Researcher: The target is the nitrogen regulatory IIA component of the Salibacterium PTS system: MDIEALLHKESVDTSLENTGKEGALEEMAGLLPEKVLSDKQQFLRDVHARENEGSTGIGFGFAIPHAKSSGVKEAAIAVGKSPAGIEWASMDGQPAEVVFLIAVPEESAGDEHLKILQQLSKKMMDETFRSELKQAGTKEAVIDILSGI

The starting design is a 94-residue minibinder: MEDFDKWIEKKAKKKKDPKFFLVLASLYVLIYQDVEDDEEEKEKVLEKLVEAGKKVVKGTGITEEEVEKLAEEAKKEGNIYKFVRNIYELVKKR

Backbone model:
């Protein structure tokens, strides 16, 4: 499974307008094309329900909010950056500067989103990857960095 | 999980790096919560999380028994994030 195959070009925003978690998630869900989302509000409810079970702020300025949802037609990823950082109750206390929003159809096998999480985690253990993503100032730069997954 | 485990072993030379542990353990915690209605898979993920904790503390003076104690306390409290946080803070100090 290639992470880049799940990333639509329009689903990258390097300067999120919202500075709070709820607003950022709504803004990022808006980056997903209509072919991906059949019900944006249901997807957002499912993402918030998952966040309430435990923060997806994994540290180093990264968060990976996600949900399996009946509001999702096909698996996709949105990437949002907030250089100022968004409070995400991360494990190391650091605000989220880079957010990966992962959408998965409810009917998908339970391990599809786990494979996505595993691939992203492999990349996030790479200090060069983390630094390049934080410094990337354009959609094209973000996409190029993710193409190497 | 097999490809991921092999990849982790390849990267094991960074065992004392708190940042490496934090990313690894965070993934296991997220998986643990995402499979919470499958008790068998939950237990497998917990075992991997504890093993990661034992690896990251090697050579720090922290014993495997101390890691197991922290894991049991976090499990009793229903807050596996607490295990990751406690190990991270201990390793970061050392």

Where do they meet?

Modeller: Binder helix 2 lies across the target's nonpolar I58, F60, M91 and M125, and reaches its R50 and H66 through binder D34. Helix 1 rests on target K122 and M125, and helix 5 meets the target loops bearing G54, S55 and M91. Structures and outcomes alike are computed rather than measured, with each effect drawn from comparing predicted interfaces.

Researcher: Can I order F4Q+V23F+S26F without worrying about losing binding?

Modeller: No, predicted binding drops. Originally F4 touches target Q118 and K122, V23 meets target F60 and M125, and S26 hydrogen-bonds to the target's I58 backbone. Two new rings may crowd the interface, but the variant cannot be placed reliably.

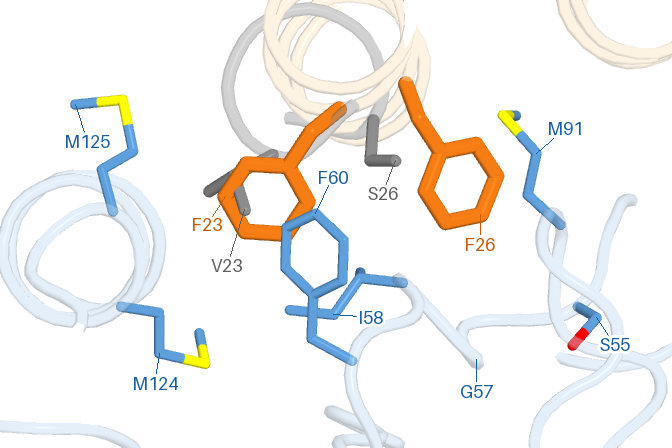
V23F and S26F near target I58, F60 and M125, with old side chains gray, new ones orange and target residues blue. Only one of the repeated predictions is pictured each time, with dashes for its possible hydrogen bonds; the discussion ignores those that don't recur across predictions.

Researcher: Does F20W+V23A damage the interface?

Modeller: Yes, binding is expected to suffer. Both original residues lie against target M125, but the new arrangement is too uncertain to blame either replacement.

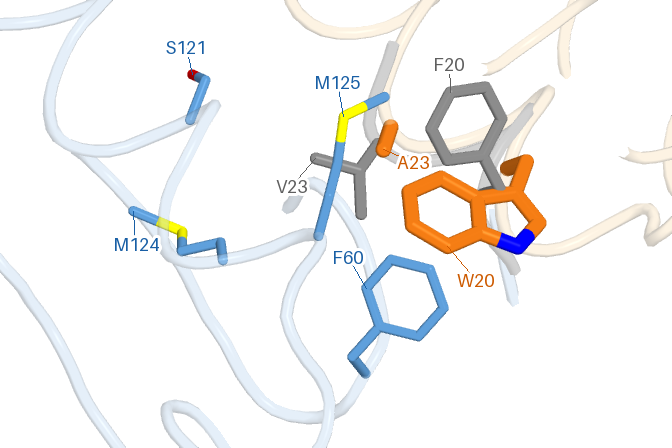
F20W and V23A beside target F60 and M125.

Researcher: Which binds more tightly, K19Y+V29M or the starting design?

Modeller: The starting design, by prediction. Its K19 leans on target F60 and its V29 on target M91. With no dependable structure for the variant, the cause stays open.

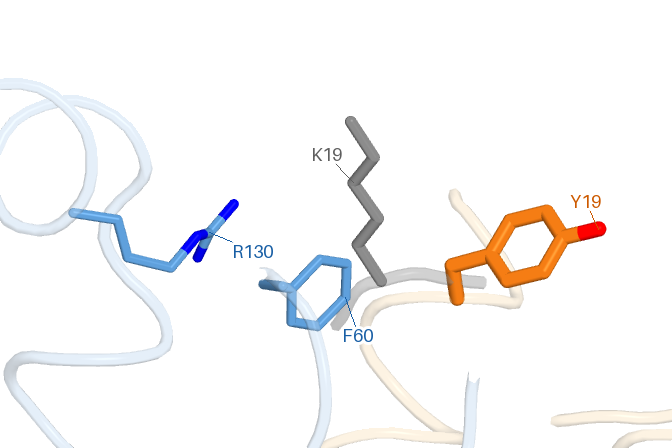
K19Y near target F60 and R130.

Researcher: Will the target be bound less tightly after V23A+K44R?

Modeller: No, far more tightly in the prediction, and this becomes the working design. A23 keeps valine's contacts with target F60 and M125, while L27 gains target I58 and M125, and L30 also reaches I58. Binder L22 and I31 lose contacts. Position 44, on helix 3, has no lasting target contact either way, so the smaller alanine plausibly lets helix 2 settle closer, although it brings no net gain in the pairing with F20W.

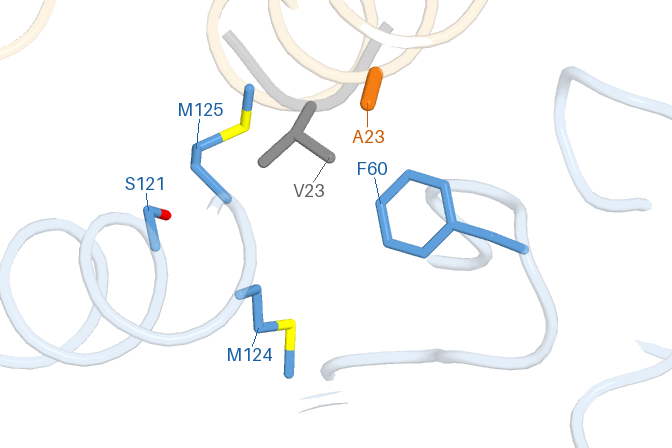
V23A among target F60, S121, M124 and M125.

Researcher: Is F4L+S26N+L27A+R85K an improvement?

Modeller: No, a large predicted regression. N26 lacks serine's hydrogen bond to target I58, A27 no longer reaches target I58 or M125, and L4 retains only target K122. K85 touches target M91 as arginine does. Thinner nonpolar packing may be responsible, but no replacement is isolated.

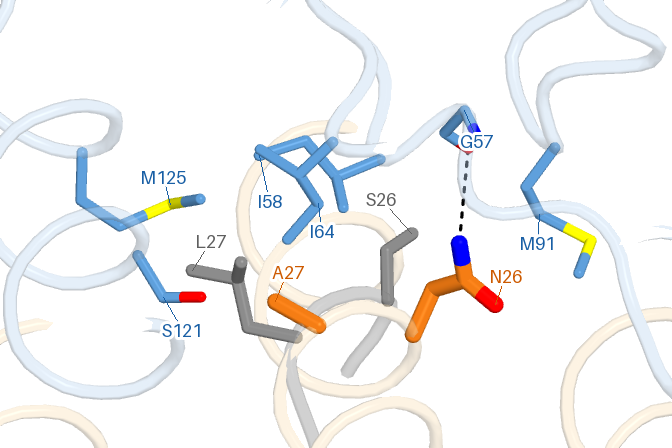
S26N and L27A near target I58, S121 and M125.

Researcher: Does L30A+D34S+V35I+R85P favour binding or disfavour it?

Modeller: It disfavours binding, as modelled. S34 gives up aspartate's salt bridge with target R50 and hydrogen bond to target H66. A30 only grazes the target, whereas leucine rests on its T56, I58 and L117. P85 still meets target M91, and I35 packs more fully against target L114, apparently without making up the loss.

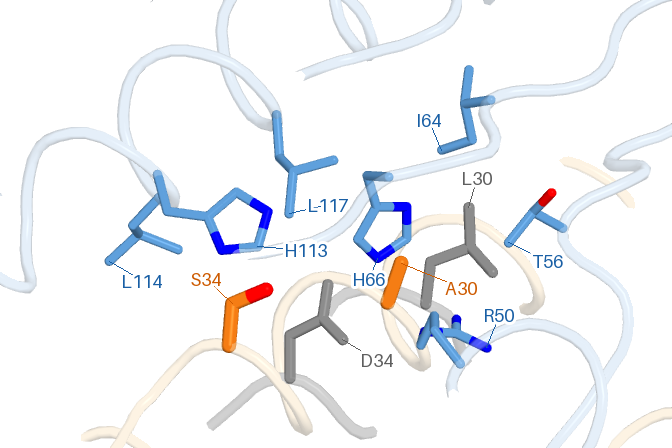
L30A and D34S near target R50, H66 and L117.

Researcher: Can I order W7E+V29W and expect to keep binding?

Modeller: Yes, predicted binding improves, and both replacements are kept. E7 gives up tryptophan's contact with target M125 but forms a salt bridge with target K122. Position 29 leaves target M91 and spreads its new ring over target R50, E53 and G54. Binder Q33 gains a hydrogen bond to target E53, while S26 loses its bond to target I58. Charge pairing, broader packing or both could explain the gain.

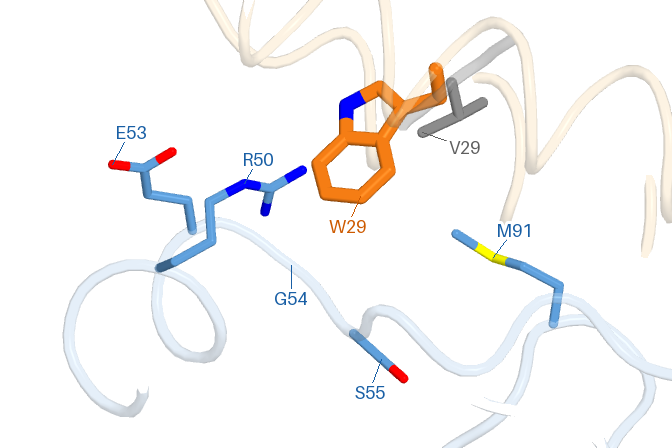
V29W with target R50, E53, G54 and M91.

Researcher: Can you tell me whether L27V+I31L+Y88G harms the interface?

Modeller: It is predicted to help, so all three join the working design. V27 keeps target I58 and S121 but loses M125, and L31 stays on target Q118. G88 sheds tyrosine's packing and hydrogen bond at target D92 and scarcely reaches target M91. These are mostly losses, so the contacts do not explain the gain.

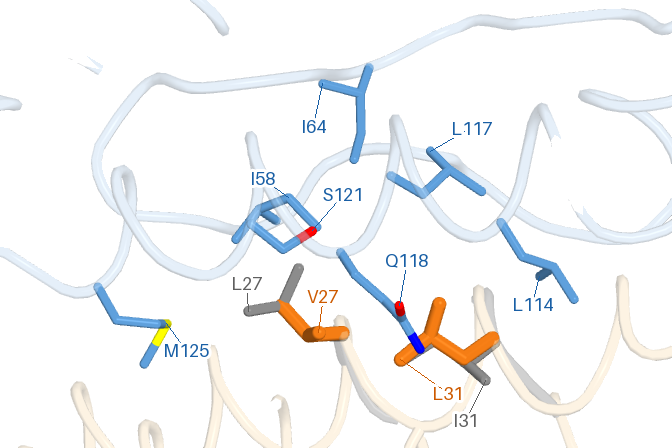
L27V and I31L near target I58, Q118 and S121.

Researcher: Compare K11M+F20L with the working design: which holds the target more tightly?

Modeller: The working design, by a wide predicted margin. M11 touches target M125 but cannot form lysine's salt bridge with target D126. L20 stays on M125 with a smaller side chain. Farther along, binder W29 loses target R50 and E53. The missing charge or the missing ring may shift the whole binder.

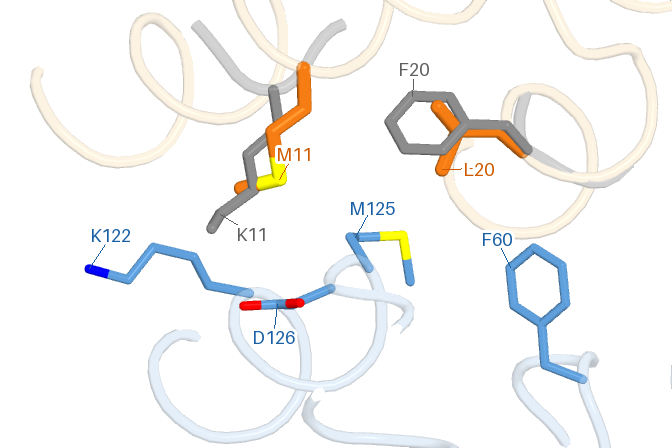
K11M and F20L near target K122, M125 and D126.

Researcher: Does W29Y+L30I+Q33D loosen the hold?

Modeller: No, computed binding is about equal, and the working design stays. Y29 loses tryptophan's contact with target R50 but hydrogen-bonds to the target's E53 backbone. I30 exchanges target I58 for I64. D33 forms a salt bridge with target R50, yet puts a negative charge near target E53, where glutamine has a hydrogen bond. Gains and costs may cancel.

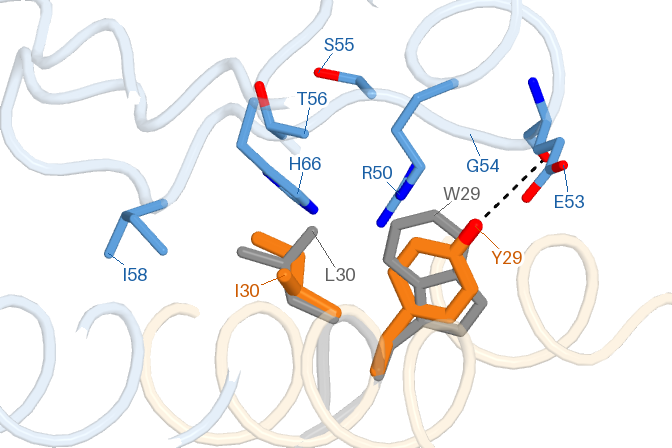
W29Y and L30I near target R50, E53 and T56.

Researcher: Does F4Y+K11R+F20L+E36K represent an improvement?

Modeller: No, predicted binding falls sharply. R11 keeps the positive charge but not the salt bridge with target D126, and L20 moves from target M125 to F60. The charge reversal at loop position 36 swaps a salt bridge with target K68 for one with target E53. Y4 gains a hydrogen bond to target S121 but leaves Q118. Binder W29 again loses target R50 and E53, and the blame cannot be divided.

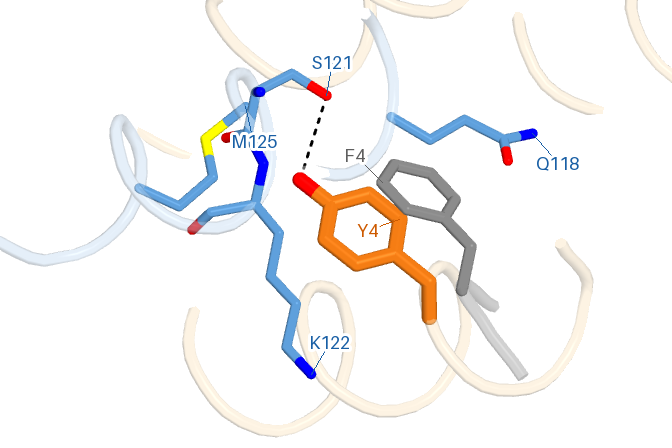
F4Y beside target Q118, S121 and K122.

Researcher: Does E7L+K11V+V84Q work for binding or against it?

Modeller: Strongly against it, the prediction says. Helix 1 loses its salt bridges: L7 merely touches target K122, and V11 has no lasting contact. Q84 stays on target M91, though with a polar side chain. This suggests that target K122 and D126 prefer charged partners.

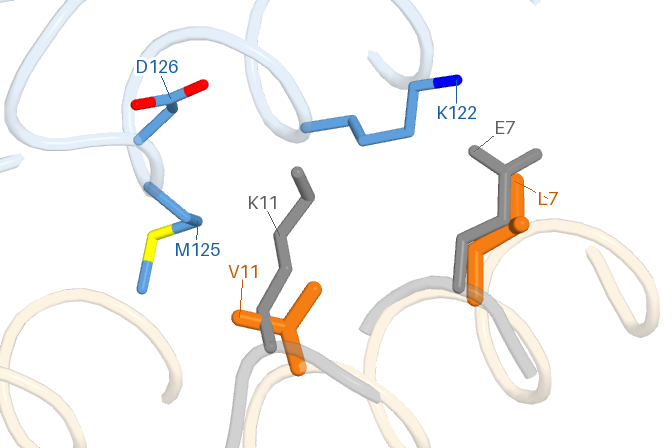
E7L and K11V near target K122, M125 and D126.

Researcher: Could I order A23L+Y81K without sacrificing binding?

Modeller: No, expect weaker binding. Y81 covers target G54, S55 and M91 and hydrogen-bonds to the S55 backbone, whereas K81 only bonds to the target's N52 backbone. L23 adds target I58, but binder K11 loses its salt bridge and W29 loses packing. Either extra bulk at 23 or the lost ring at 81 could unsettle the fit.

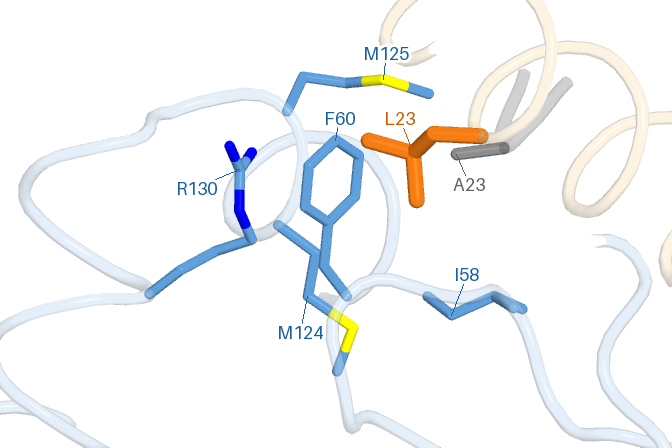
A23L among target I58, F60 and M125.

Researcher: Is the interface damaged by F20L+L22Y+Y81M?

Modeller: Yes, modelled binding suffers badly. M81 keeps target M91 but releases G54 and S55, and L20 trades target M125 for F60. Y22 meets target M91 and D92 just as leucine does. The changed contacts suggest that the rings at 20 and 81 matter, without separating them.

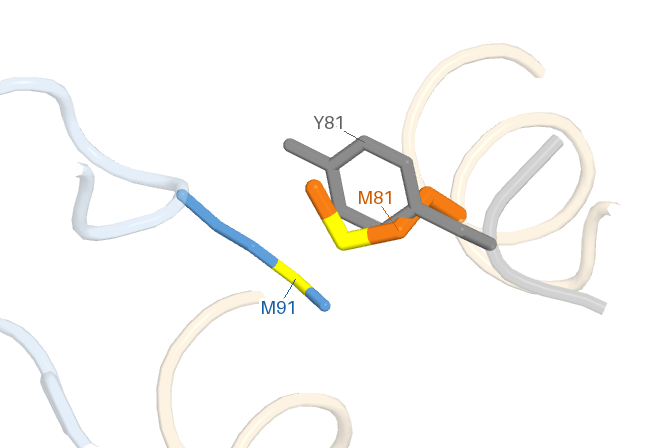
Y81M beside target M91, with the old binder laid onto the new pose.

Researcher: Which is tighter, F4S+F20L+W29R+Q33W or the working design?

Modeller: The working design is predicted to be much tighter. The variant removes rings that rest on target K122, M125 and R50, plus the glutamine bonded to target E53. Those losses could well be costly, but its own contacts cannot be assigned with confidence.

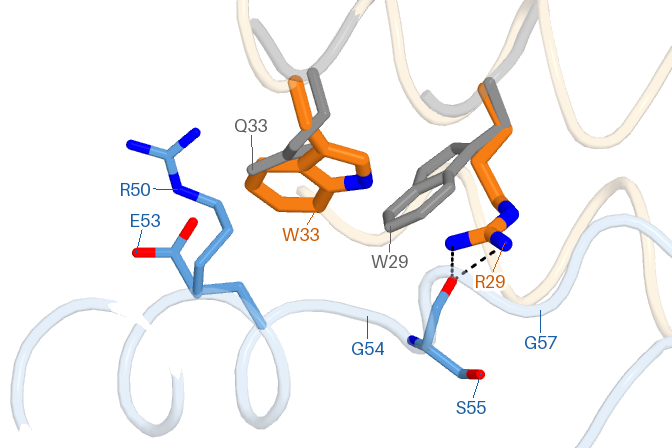
W29R and Q33W near target R50, E53 and G54.

Researcher: Will binding be weaker after K19Y+F20W+L30I+K69R?

Modeller: No, it is predicted to be stronger, and all four are carried forward. Y19 keeps target F60 and adds D92. W20 spans target F60 and M125, hydrogen-bonding to the M125 backbone as phenylalanine cannot. I30 trades target I58 for I64, and position 69 has no stable contact either way. Wider aromatic cover may help, but K19Y and F20W each appear in an earlier losing variant, so any benefit seems to depend on the surrounding sequence.

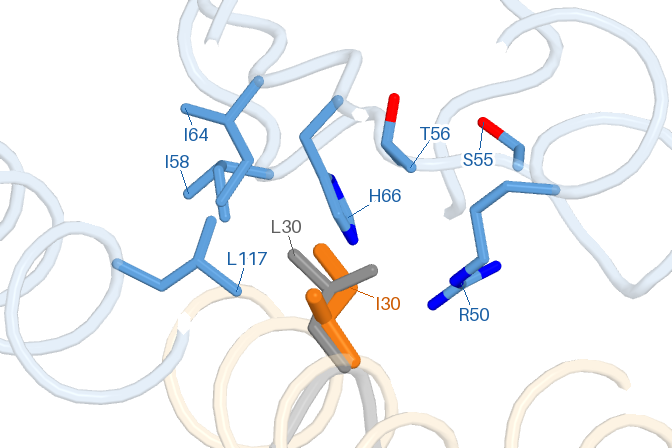
L30I among target T56, I58 and I64.

Researcher: Does S26T+Q33S+N86K improve binding?

Modeller: No, predicted binding is neither better nor worse, and the variant is not kept. T26 touches target I58 as serine does, and position 86 has no regular target partner. S33 loses the hydrogen bond to target E53 and only brushes it and R50, which suggests that bond is dispensable.

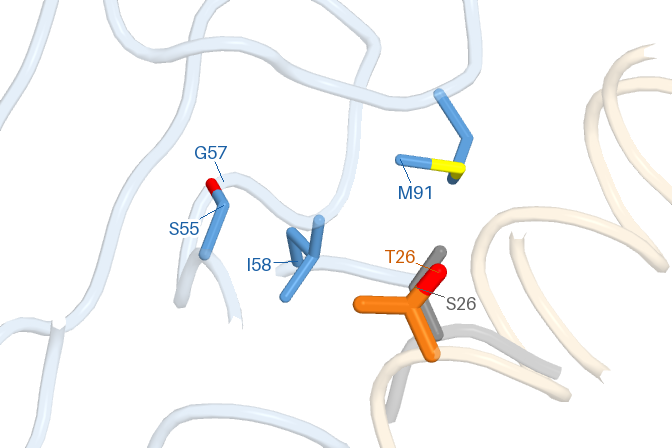
S26T near target G57, I58 and M91.

Researcher: Which design comes out best overall?

Modeller: The one carrying W7E+K19Y+F20W+V23A+L27V+V29W+L30I+I31L+K44R+K69R+Y88G. It has a confidently modelled interface and is predicted to bind far better than the start: MEDFDKEIEKKAKKKKDPYWFLALASVYWILYQDVEDDEEEKERVLEKLVEAGKKVVKGTGITEEEVERLAEEAKKEGNIYKFVRNIGELVKKR

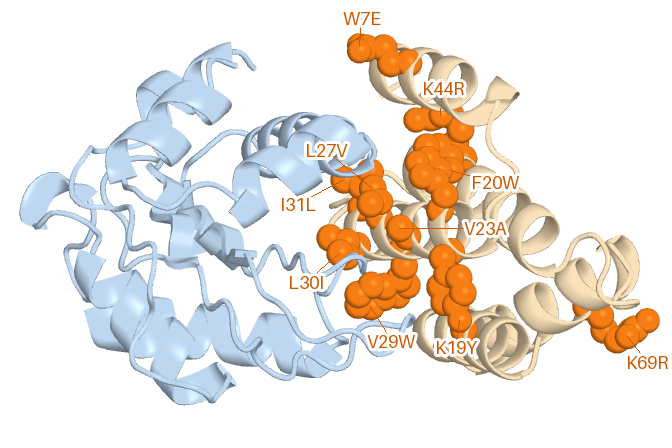
The final complex, with the target pale blue, the binder pale orange and side chains that differ from the start as orange spheres.

Researcher: What does this target want from a binder?

Modeller: The predictions favour a nonpolar centre on helix 2: a small alanine at 23 against target I58, F60 and M125, aromatics at 19 and 20 around F60, and branched side chains at 27 and 30. They also favour a ring at 29 by target E53 and G54, and tyrosine at 81 against the target's G54 and S55. Around the edge they favour complementary charges, with binder E7, K11, D34 and E36 facing target K122, D126, R50 and K68 respectively. Position 33 looks tolerant, and 88 can do without a side chain.

The predictions count against variants that put leucine at 20, add bulk at 23, cut 27 or 30 down to alanine, or replace K11, D34 or Y81. Because every variant combines replacements, each of these preferences remains an inference.